User: What surface does this minibinder cover on its target, the sensor of an ECF-type sigma factor from Cytophagales?

Target: MKFWITGSLFFLLTVVSYAQQPAKEGQPNKEGQQRIRAAKITWITNRLNLTPDQAKDFWPLFNECEDKKREIRHRLRRLNGETNNLNASDETIRKNLKEVLDLRQQEVDLEREYQTKYLKVLNVKQLSELYKADQRFTQMLIERLNNRPHKEQDQH

Starting binder: SDEFEEAGLVFKDVVDNYPYTEETLDEMIFNTEDQLPKPEDEEMKELMKKVLAEIIKEYNEVKAAQ

Predicted complex (target, then binder):
Amino acid sequence: MKFWITGSLFFLLTVVSYAQQPAKEGQPNKEGQQRIRAAKITWITNRLNLTPDQAKDFWPLFNECEDKKREIRHRLRRLNGETNNLNASDETIRKNLKEVLDLRQQEVDLEREYQTKYLKVLNVKQLSELYKADQRFTQMLIERLNNRPHKEQDQH
Amino acid sequence: SDEFEEAGLVFKDVVDNYPYTEETLDEMIFNTEDQLPKPEDEEMKELMKKVLAEIIKEYNEVKAAQ
């Protein structure tokens, strides 16, 4: 008998499988991020009343746009940190100021590009609602963060 | 209707039960930055600036501790 395999390993696999399923959920450094993203998807899908076919085509586009925006924002934050460094040279500051303008232009171009792509999937009213829903989602997040429990100094 | 309530429950869940990691704070920063220039309500705009500054500070603290 493969006693170790059928008895002990089966018990260990059962416990490990249960832990591994929560372990996918149990990557705590990313779990909050993923919950926020999932909430946004649910919120927007319901607000736009997306059909199943629209949702299938829309969400890859929206996620792609979000990823590109995140990269631009990460670069902007890095440049701002470099510019504010007390030891930053004039040449570094000059280069960074120029790159900031280039990145801001990329943001505008990105918005135009994806608005065109969204209109291939959404009607105009759904597109307008997308921007309103996205704004409203952030307002709700901000209100919750402002009232969060670990802000003891804000109790006064 | 119920969508507002459900989104609020997710935010409460994140605030109450999930640690503020570099990744979670970065997501909160991104969502706030993406919308900050858009509100015409000056009270909401000022609230967003305040909260953004707080979460950026927390992000920097978490990152420095690594």

Reply: It covers a mostly helical surface, where target I36, F137, M140, L141, I142 and L145 form a nonpolar patch bordered by basic residues, including R35, R37, R70, R77 and R148. The binder's 66 residues form three helices, all touching the target. The structures and outcomes here are computed rather than measured, so every effect on binding is a prediction. Each design edits the best binder so far, called the reference, and is compared with it.

User: Would Y18E+E27D leave the binder binding the target any differently from the starting reference?

Reply: Yes, far more weakly, by prediction. In the reference, binder Y18 lies against target E31 and R35 and hydrogen-bonds to them, while binder E27 forms salt bridges with target R37 and R70. The design has no reliable modelled pose, so its contacts are unknown. The shorter aspartate may not reach the arginines, or target E31 may repel the new glutamate. Neither edit is kept.

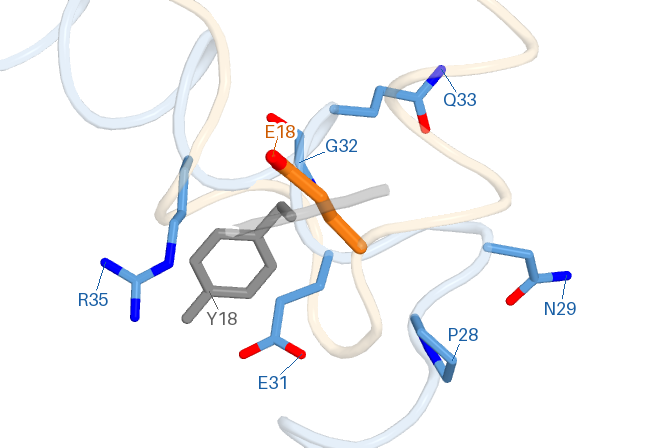
Y18E laid onto the reference pose, with the old side chain gray, the new one orange, and target residues including E31 and R35 blue. Only one of the repeated predictions is pictured each time, with dashes for its possible hydrogen bonds; only those that persist from model to model count as bonds in the text.

User: Weaker or stronger: the binder with F4G+E23P?

Reply: Much weaker, the prediction says, so the reference stands. Binder F4 rests on target W43, R136 and M140, and binder E23 on target K30 and Q33. The edited binder cannot be placed with confidence. A flexible glycine may destabilize its first helix, but this pair does not isolate either edit.

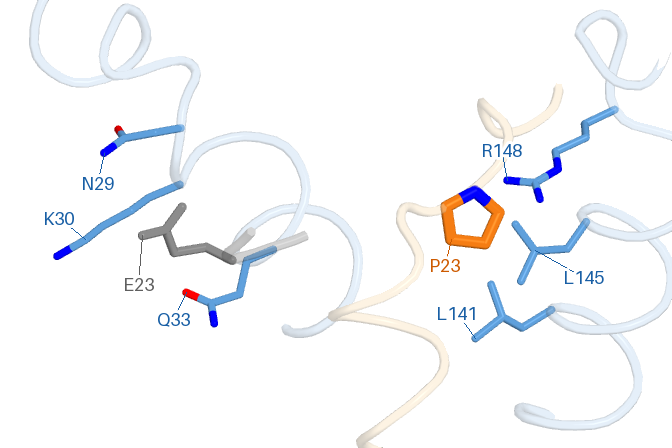
E23P overlaid on the reference pose, near target N29, K30 and Q33.

User: Would F11L+E23D be a gain or a loss for binding to the target?

Reply: A predicted gain, and this design becomes the reference. Binder L11 keeps phenylalanine's contacts with target F137, M140 and L141, and trades R144 for I36. Binder D23 still touches target K30 and Q33, while binder V15 gains target R144 and L145. Leucine may let the helix settle better onto the nonpolar patch, though either edit could contribute.

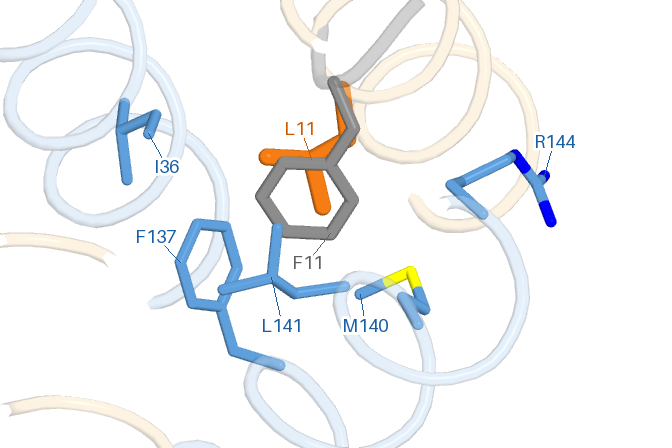
F11L among target I36, F137, M140, L141 and R144.

User: I'm planning to introduce M28V+E54W. What happens to binding?

Reply: Binding is predicted to decrease sharply, so both edits are dropped. Binder M28 nestles against target I36, L141 and L145, which the shorter valine only grazes. Binder W54 leans on target R148 in place of a salt bridge, and binder E58 loses its bridge to that arginine too. Looser nonpolar packing is a plausible cause, although the bulky tryptophan may share the blame.

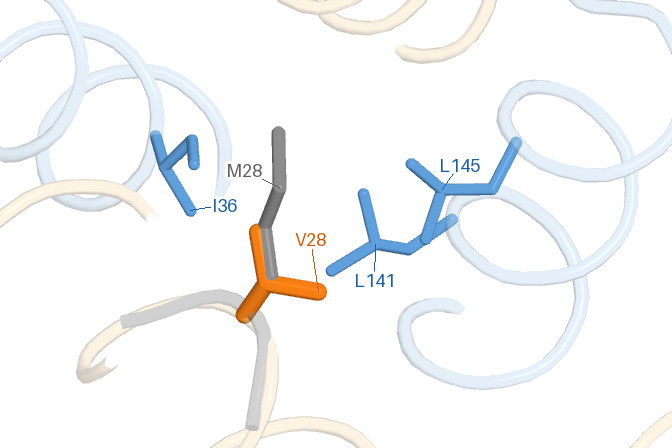
M28V beside target I36, L141 and L145.

User: Can the E6L+N31D design out-bind the reference?

Reply: No, it is predicted to fall far short and is set aside. Binder E6 has no steady target contact, whereas binder N31 hydrogen-bonds to target K40 and, through its backbone, T138. No dependable pose emerges after the edits. Aspartate may bring charge into a sheltered spot where shedding water is costly, but E6L cannot be ruled out.

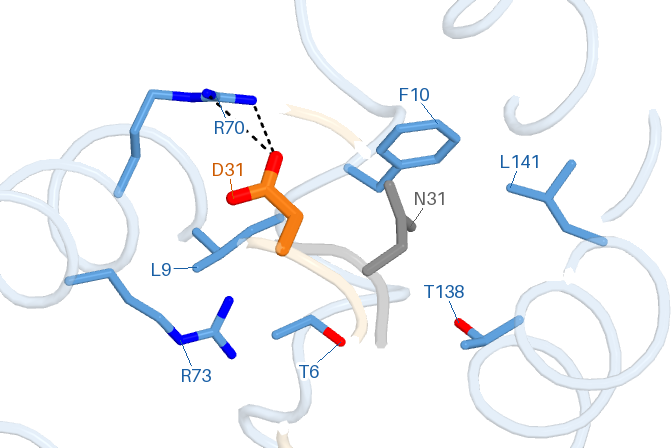
N31D with target residues including R70, R73, T138 and L141.

User: Is the P39V design expected to keep, gain or lose binding to the target?

Reply: It is expected to gain binding, and becomes the reference. In a binder loop, P39 only brushes target Q135, while valine sits against it. Neighboring binder K38 gains a salt bridge with target E111, though it also nears the like-charged target K69. Removing proline's backbone constraint may let this stretch fit more closely.

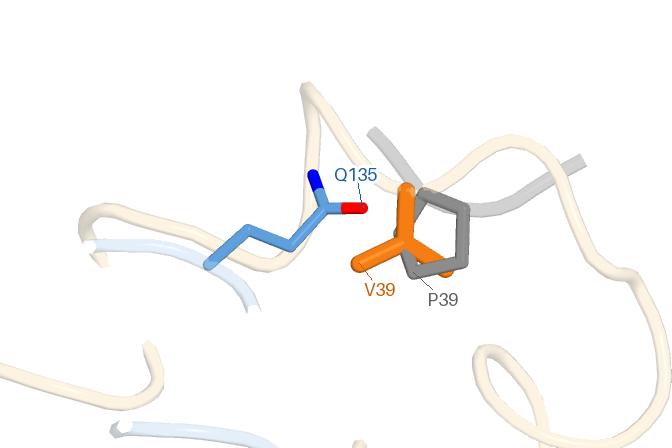
P39V next to target Q135.

User: Would K38H make the binder bind any differently from this reference?

Reply: No, essentially no differently in the prediction, so K38 stays. Histidine retains the backbone hydrogen bond to target Q135, but loses both the salt bridge with target E111 and the unfavorable approach to target K69. Those changes may cancel.

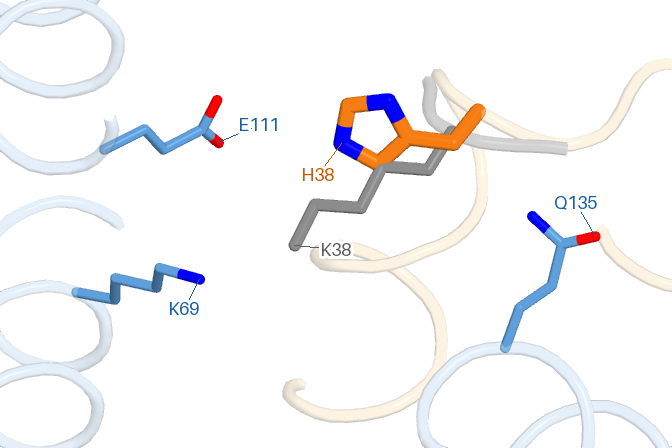
K38H with target K69, E111 and Q135.

User: Weaker or stronger: the binder with V10W+N31L?

Reply: Neither, as modelled, and the reference holds. Binder W10 extends valine's contact with target A39 to T42. Binder L31 exchanges the hydrogen bond to target K40 for packing against K40 and L141, keeping its backbone bond to T138. Elsewhere, binder D13 loses its salt bridge with target R35. Added packing may offset the lost polar contacts.

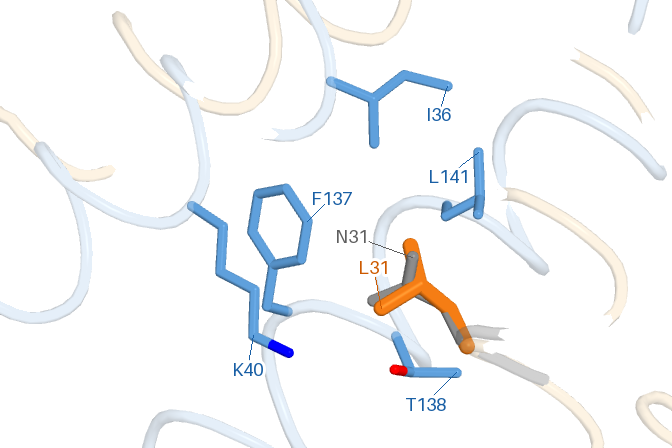
N31L, from the paired edits, near target K40, T138 and L141.

User: Would D26E be a gain or a loss for binding?

Reply: Neither one is predicted, so D26 remains. The binder's aspartate hydrogen-bonds to target H74 and pairs with target R77, whereas the longer glutamate just skims R77. These bonds may be worth little because water competes for them.

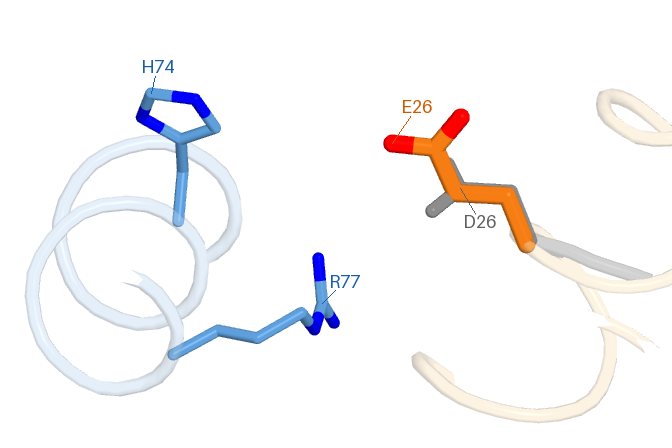
D26E beside target H74 and R77.

User: I'm planning to introduce F4H+T24L. What happens to binding?

Reply: Predicted binding stays put, as does the reference. Binder H4 still meets target W43, leaves target R136 and hydrogen-bonds to target R47. Binder L24 gives up threonine's hydrogen bond to the backbone of target Q33, but stays against target G32 and reaches I36. Each position seems to swap one interaction for another.

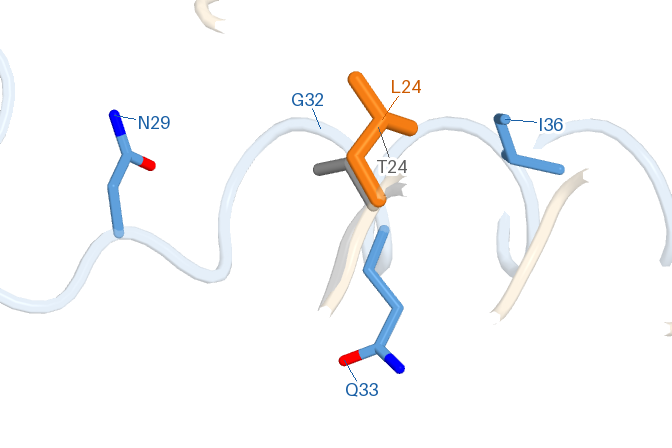
T24L near target N29, G32, Q33 and I36.

User: Can F4N+M48Y out-bind the reference?

Reply: No, it ties in the prediction and is not adopted. Binder N4 loses the ring's contacts with target W43 and R136. Binder Y48 keeps methionine's contacts with target T138 and I142, and adds packing and a hydrogen bond at Q139. Either the ring at binder position 4 matters little or tyrosine compensates, so losing that ring may not by itself explain F4G+E23P.

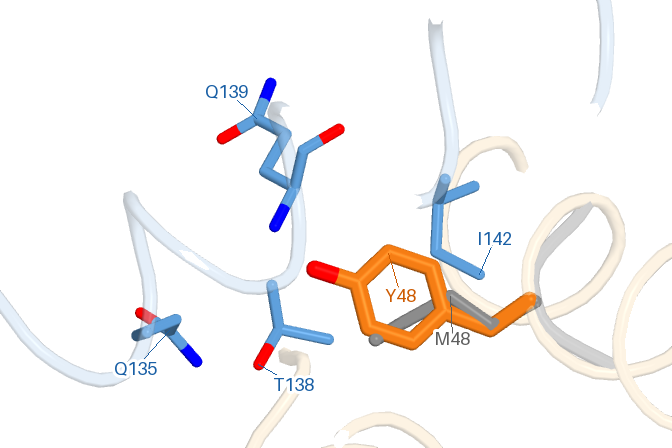
M48Y with target Q135, T138, Q139 and I142.

User: Should I expect Y18R to keep, gain or lose binding?

Reply: It is expected to keep it, and Y18 stays. Binder Y18 lies along target E31, G32 and R35. Arginine instead meets target R148 and K151 and hydrogen-bonds to the backbone of P149. Despite the like charges, these new partners may replace the old ones, suggesting an adaptable binder loop.

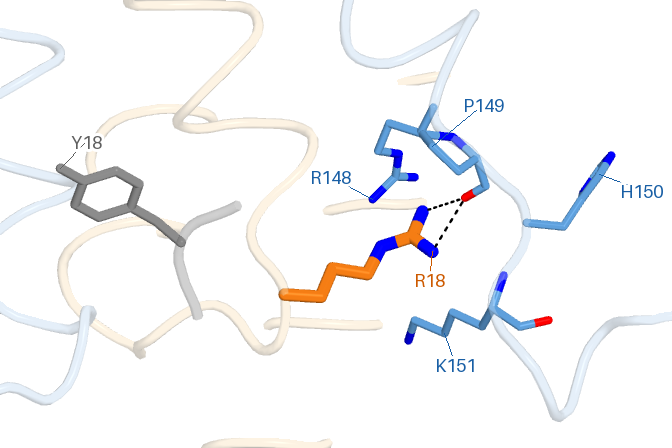
Y18R near target R148, P149 and K151, with the old binder laid onto the new pose.

User: Would N31L alone leave binding any different from the reference?

Reply: No, essentially no different as computed, so N31 is retained. Leucine again lies against target K40 and L141 and preserves the backbone bond to target T138. The side-chain hydrogen bond therefore looks replaceable. If N31D hurt the earlier design, its charge is a likelier reason than the missing amide.

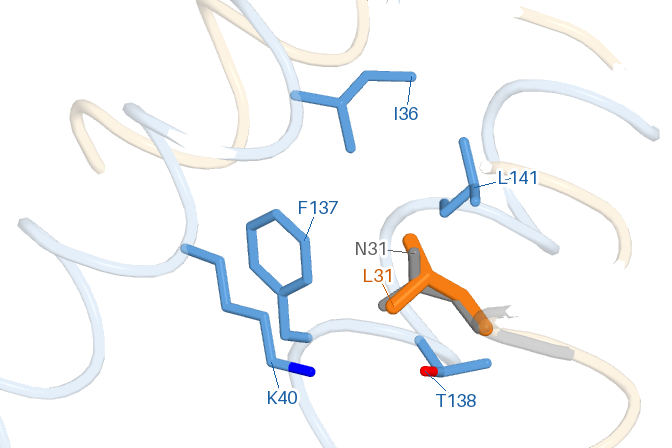
N31L alone, among target I36, K40, T138 and L141.

User: Weaker or stronger: the binder with G8E+K50L?

Reply: Neither, by prediction, and the reference is unchanged. Binder G8 makes a backbone hydrogen bond to target R144, while glutamate touches target M140 instead. Binder L50 loses lysine's hydrogen bond to target N146, but also removes a positive charge near target K151, possibly an even trade.

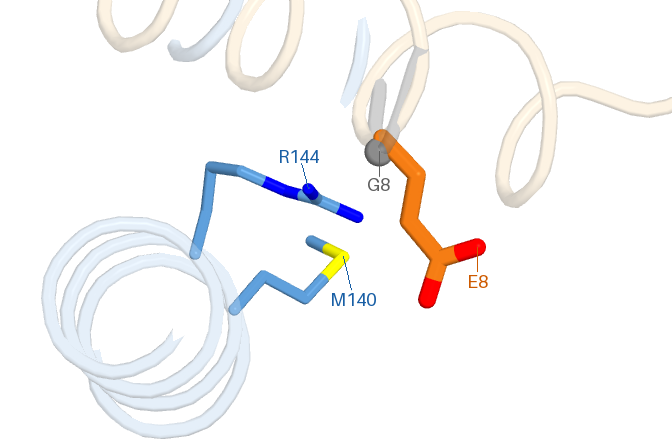
G8E beside target M140 and R144.

User: Would P19A+V39E be a gain or a loss for binding?

Reply: Neither one in the prediction, so neither edit carries forward. Binder position 19 makes no lasting target contact either way. Binder E39 replaces valine's packing with hydrogen bonds to target Q135 and Q139. This fits the idea that P39V helps by removing proline more than by adding a nonpolar group.

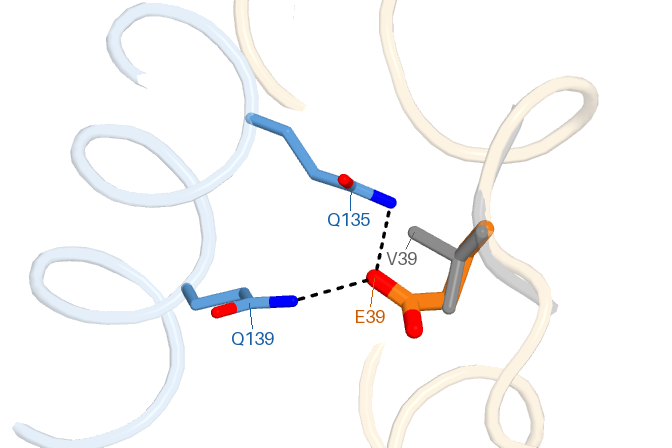
V39E with target Q135 and Q139.

User: I'm planning to introduce D13E. What happens to binding?

Reply: Binding is expected to stay put, and the reference keeps D13. Both acids form a salt bridge with target R35, whose flexible side chain can probably accommodate the extra length.

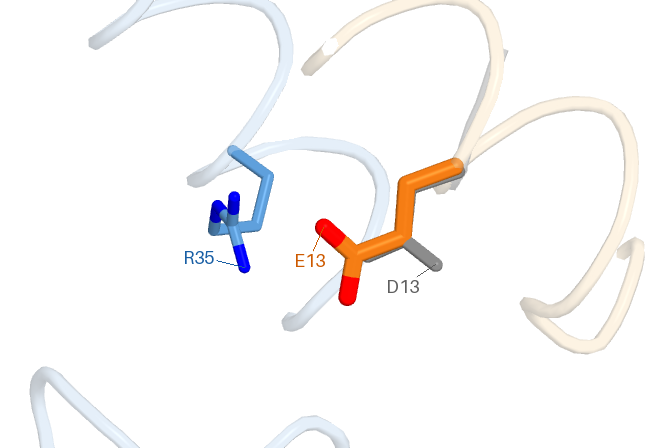
D13E next to target R35.

User: Can L11I+D23P out-bind the reference?

Reply: No, a tie is predicted, leaving the reference in place. Binder I11 holds on to target F137, M140 and L141, exchanging I36 for R144. Binder P23 loses the salt bridge with target K30 but rests against target N29, K30 and Q33. Proline often suits the start of a helix, and its tolerance here points toward glycine as the trouble in F4G+E23P, though the backgrounds differ.

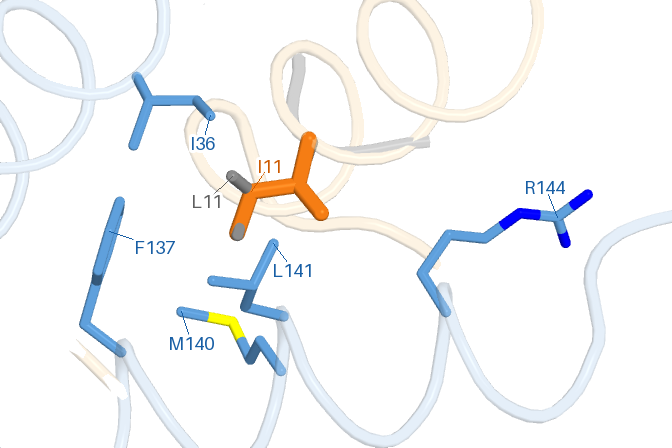
L11I among target I36, F137, M140, L141 and R144.

User: Is E54Q likely to keep, gain or lose binding?

Reply: It is predicted to keep it, so E54 stays. Glutamine gives up the salt bridge with target R148 and touches target K151. That bridge seems dispensable, which suggests that M28V+E54W suffers from the short valine, the bulky tryptophan or both.

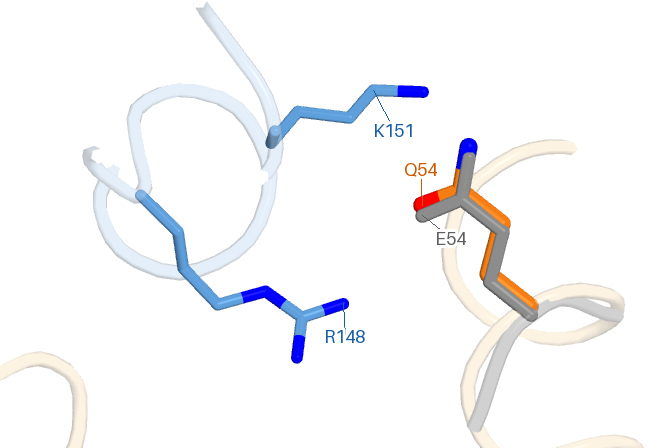
E54Q near target R148 and K151.

User: Which design is best overall?

Reply: The one carrying F11L+E23D+P39V. It is predicted to bind far better than the start, and its interface is modelled with confidence.

Its sequence: SDEFEEAGLVLKDVVDNYPYTEDTLDEMIFNTEDQLPKVEDEEMKELMKKVLAEIIKEYNEVKAAQ

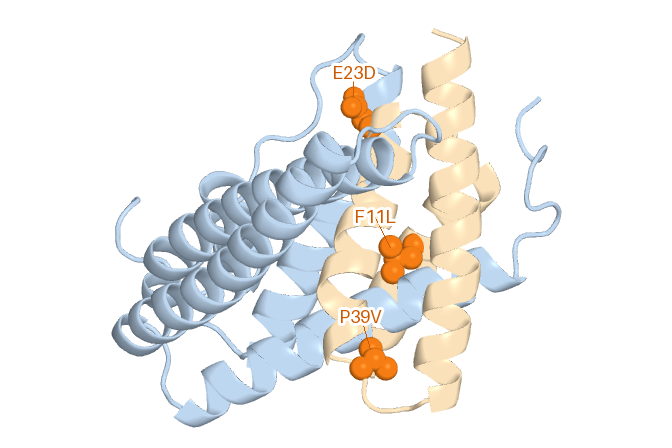
The whole final complex, with the target pale blue, the binder pale orange and the side chains from F11L+E23D+P39V as orange spheres.

User: What does this target want from a binder?

Reply: The predictions favor a nonpolar center: leucine or isoleucine at binder position 11 against target F137, M140 and L141, and a long side chain like binder M28 reaching target I36, L141 and L145. Binder L47 and V51 cover target I142, though no edit tests them. Around that center, binder acids face target bases, notably binder E27 opposite target R37 and R70, and binder position 39 fares better with valine or glutamate than with proline.

Binder positions 13, 26, 38 and 54 accept the modest polar edits tried, and position 31 accepts a neutral side chain, either asparagine or leucine. The predictions disfavor Y18E+E27D, F4G+E23P, M28V+E54W and E6L+N31D. Because those edits come in pairs, the lessons are inferences: avoid glycine in the binder's first helix, shorter side chains at its positions 27 and 28, and new negative charge at its positions 18 and 31.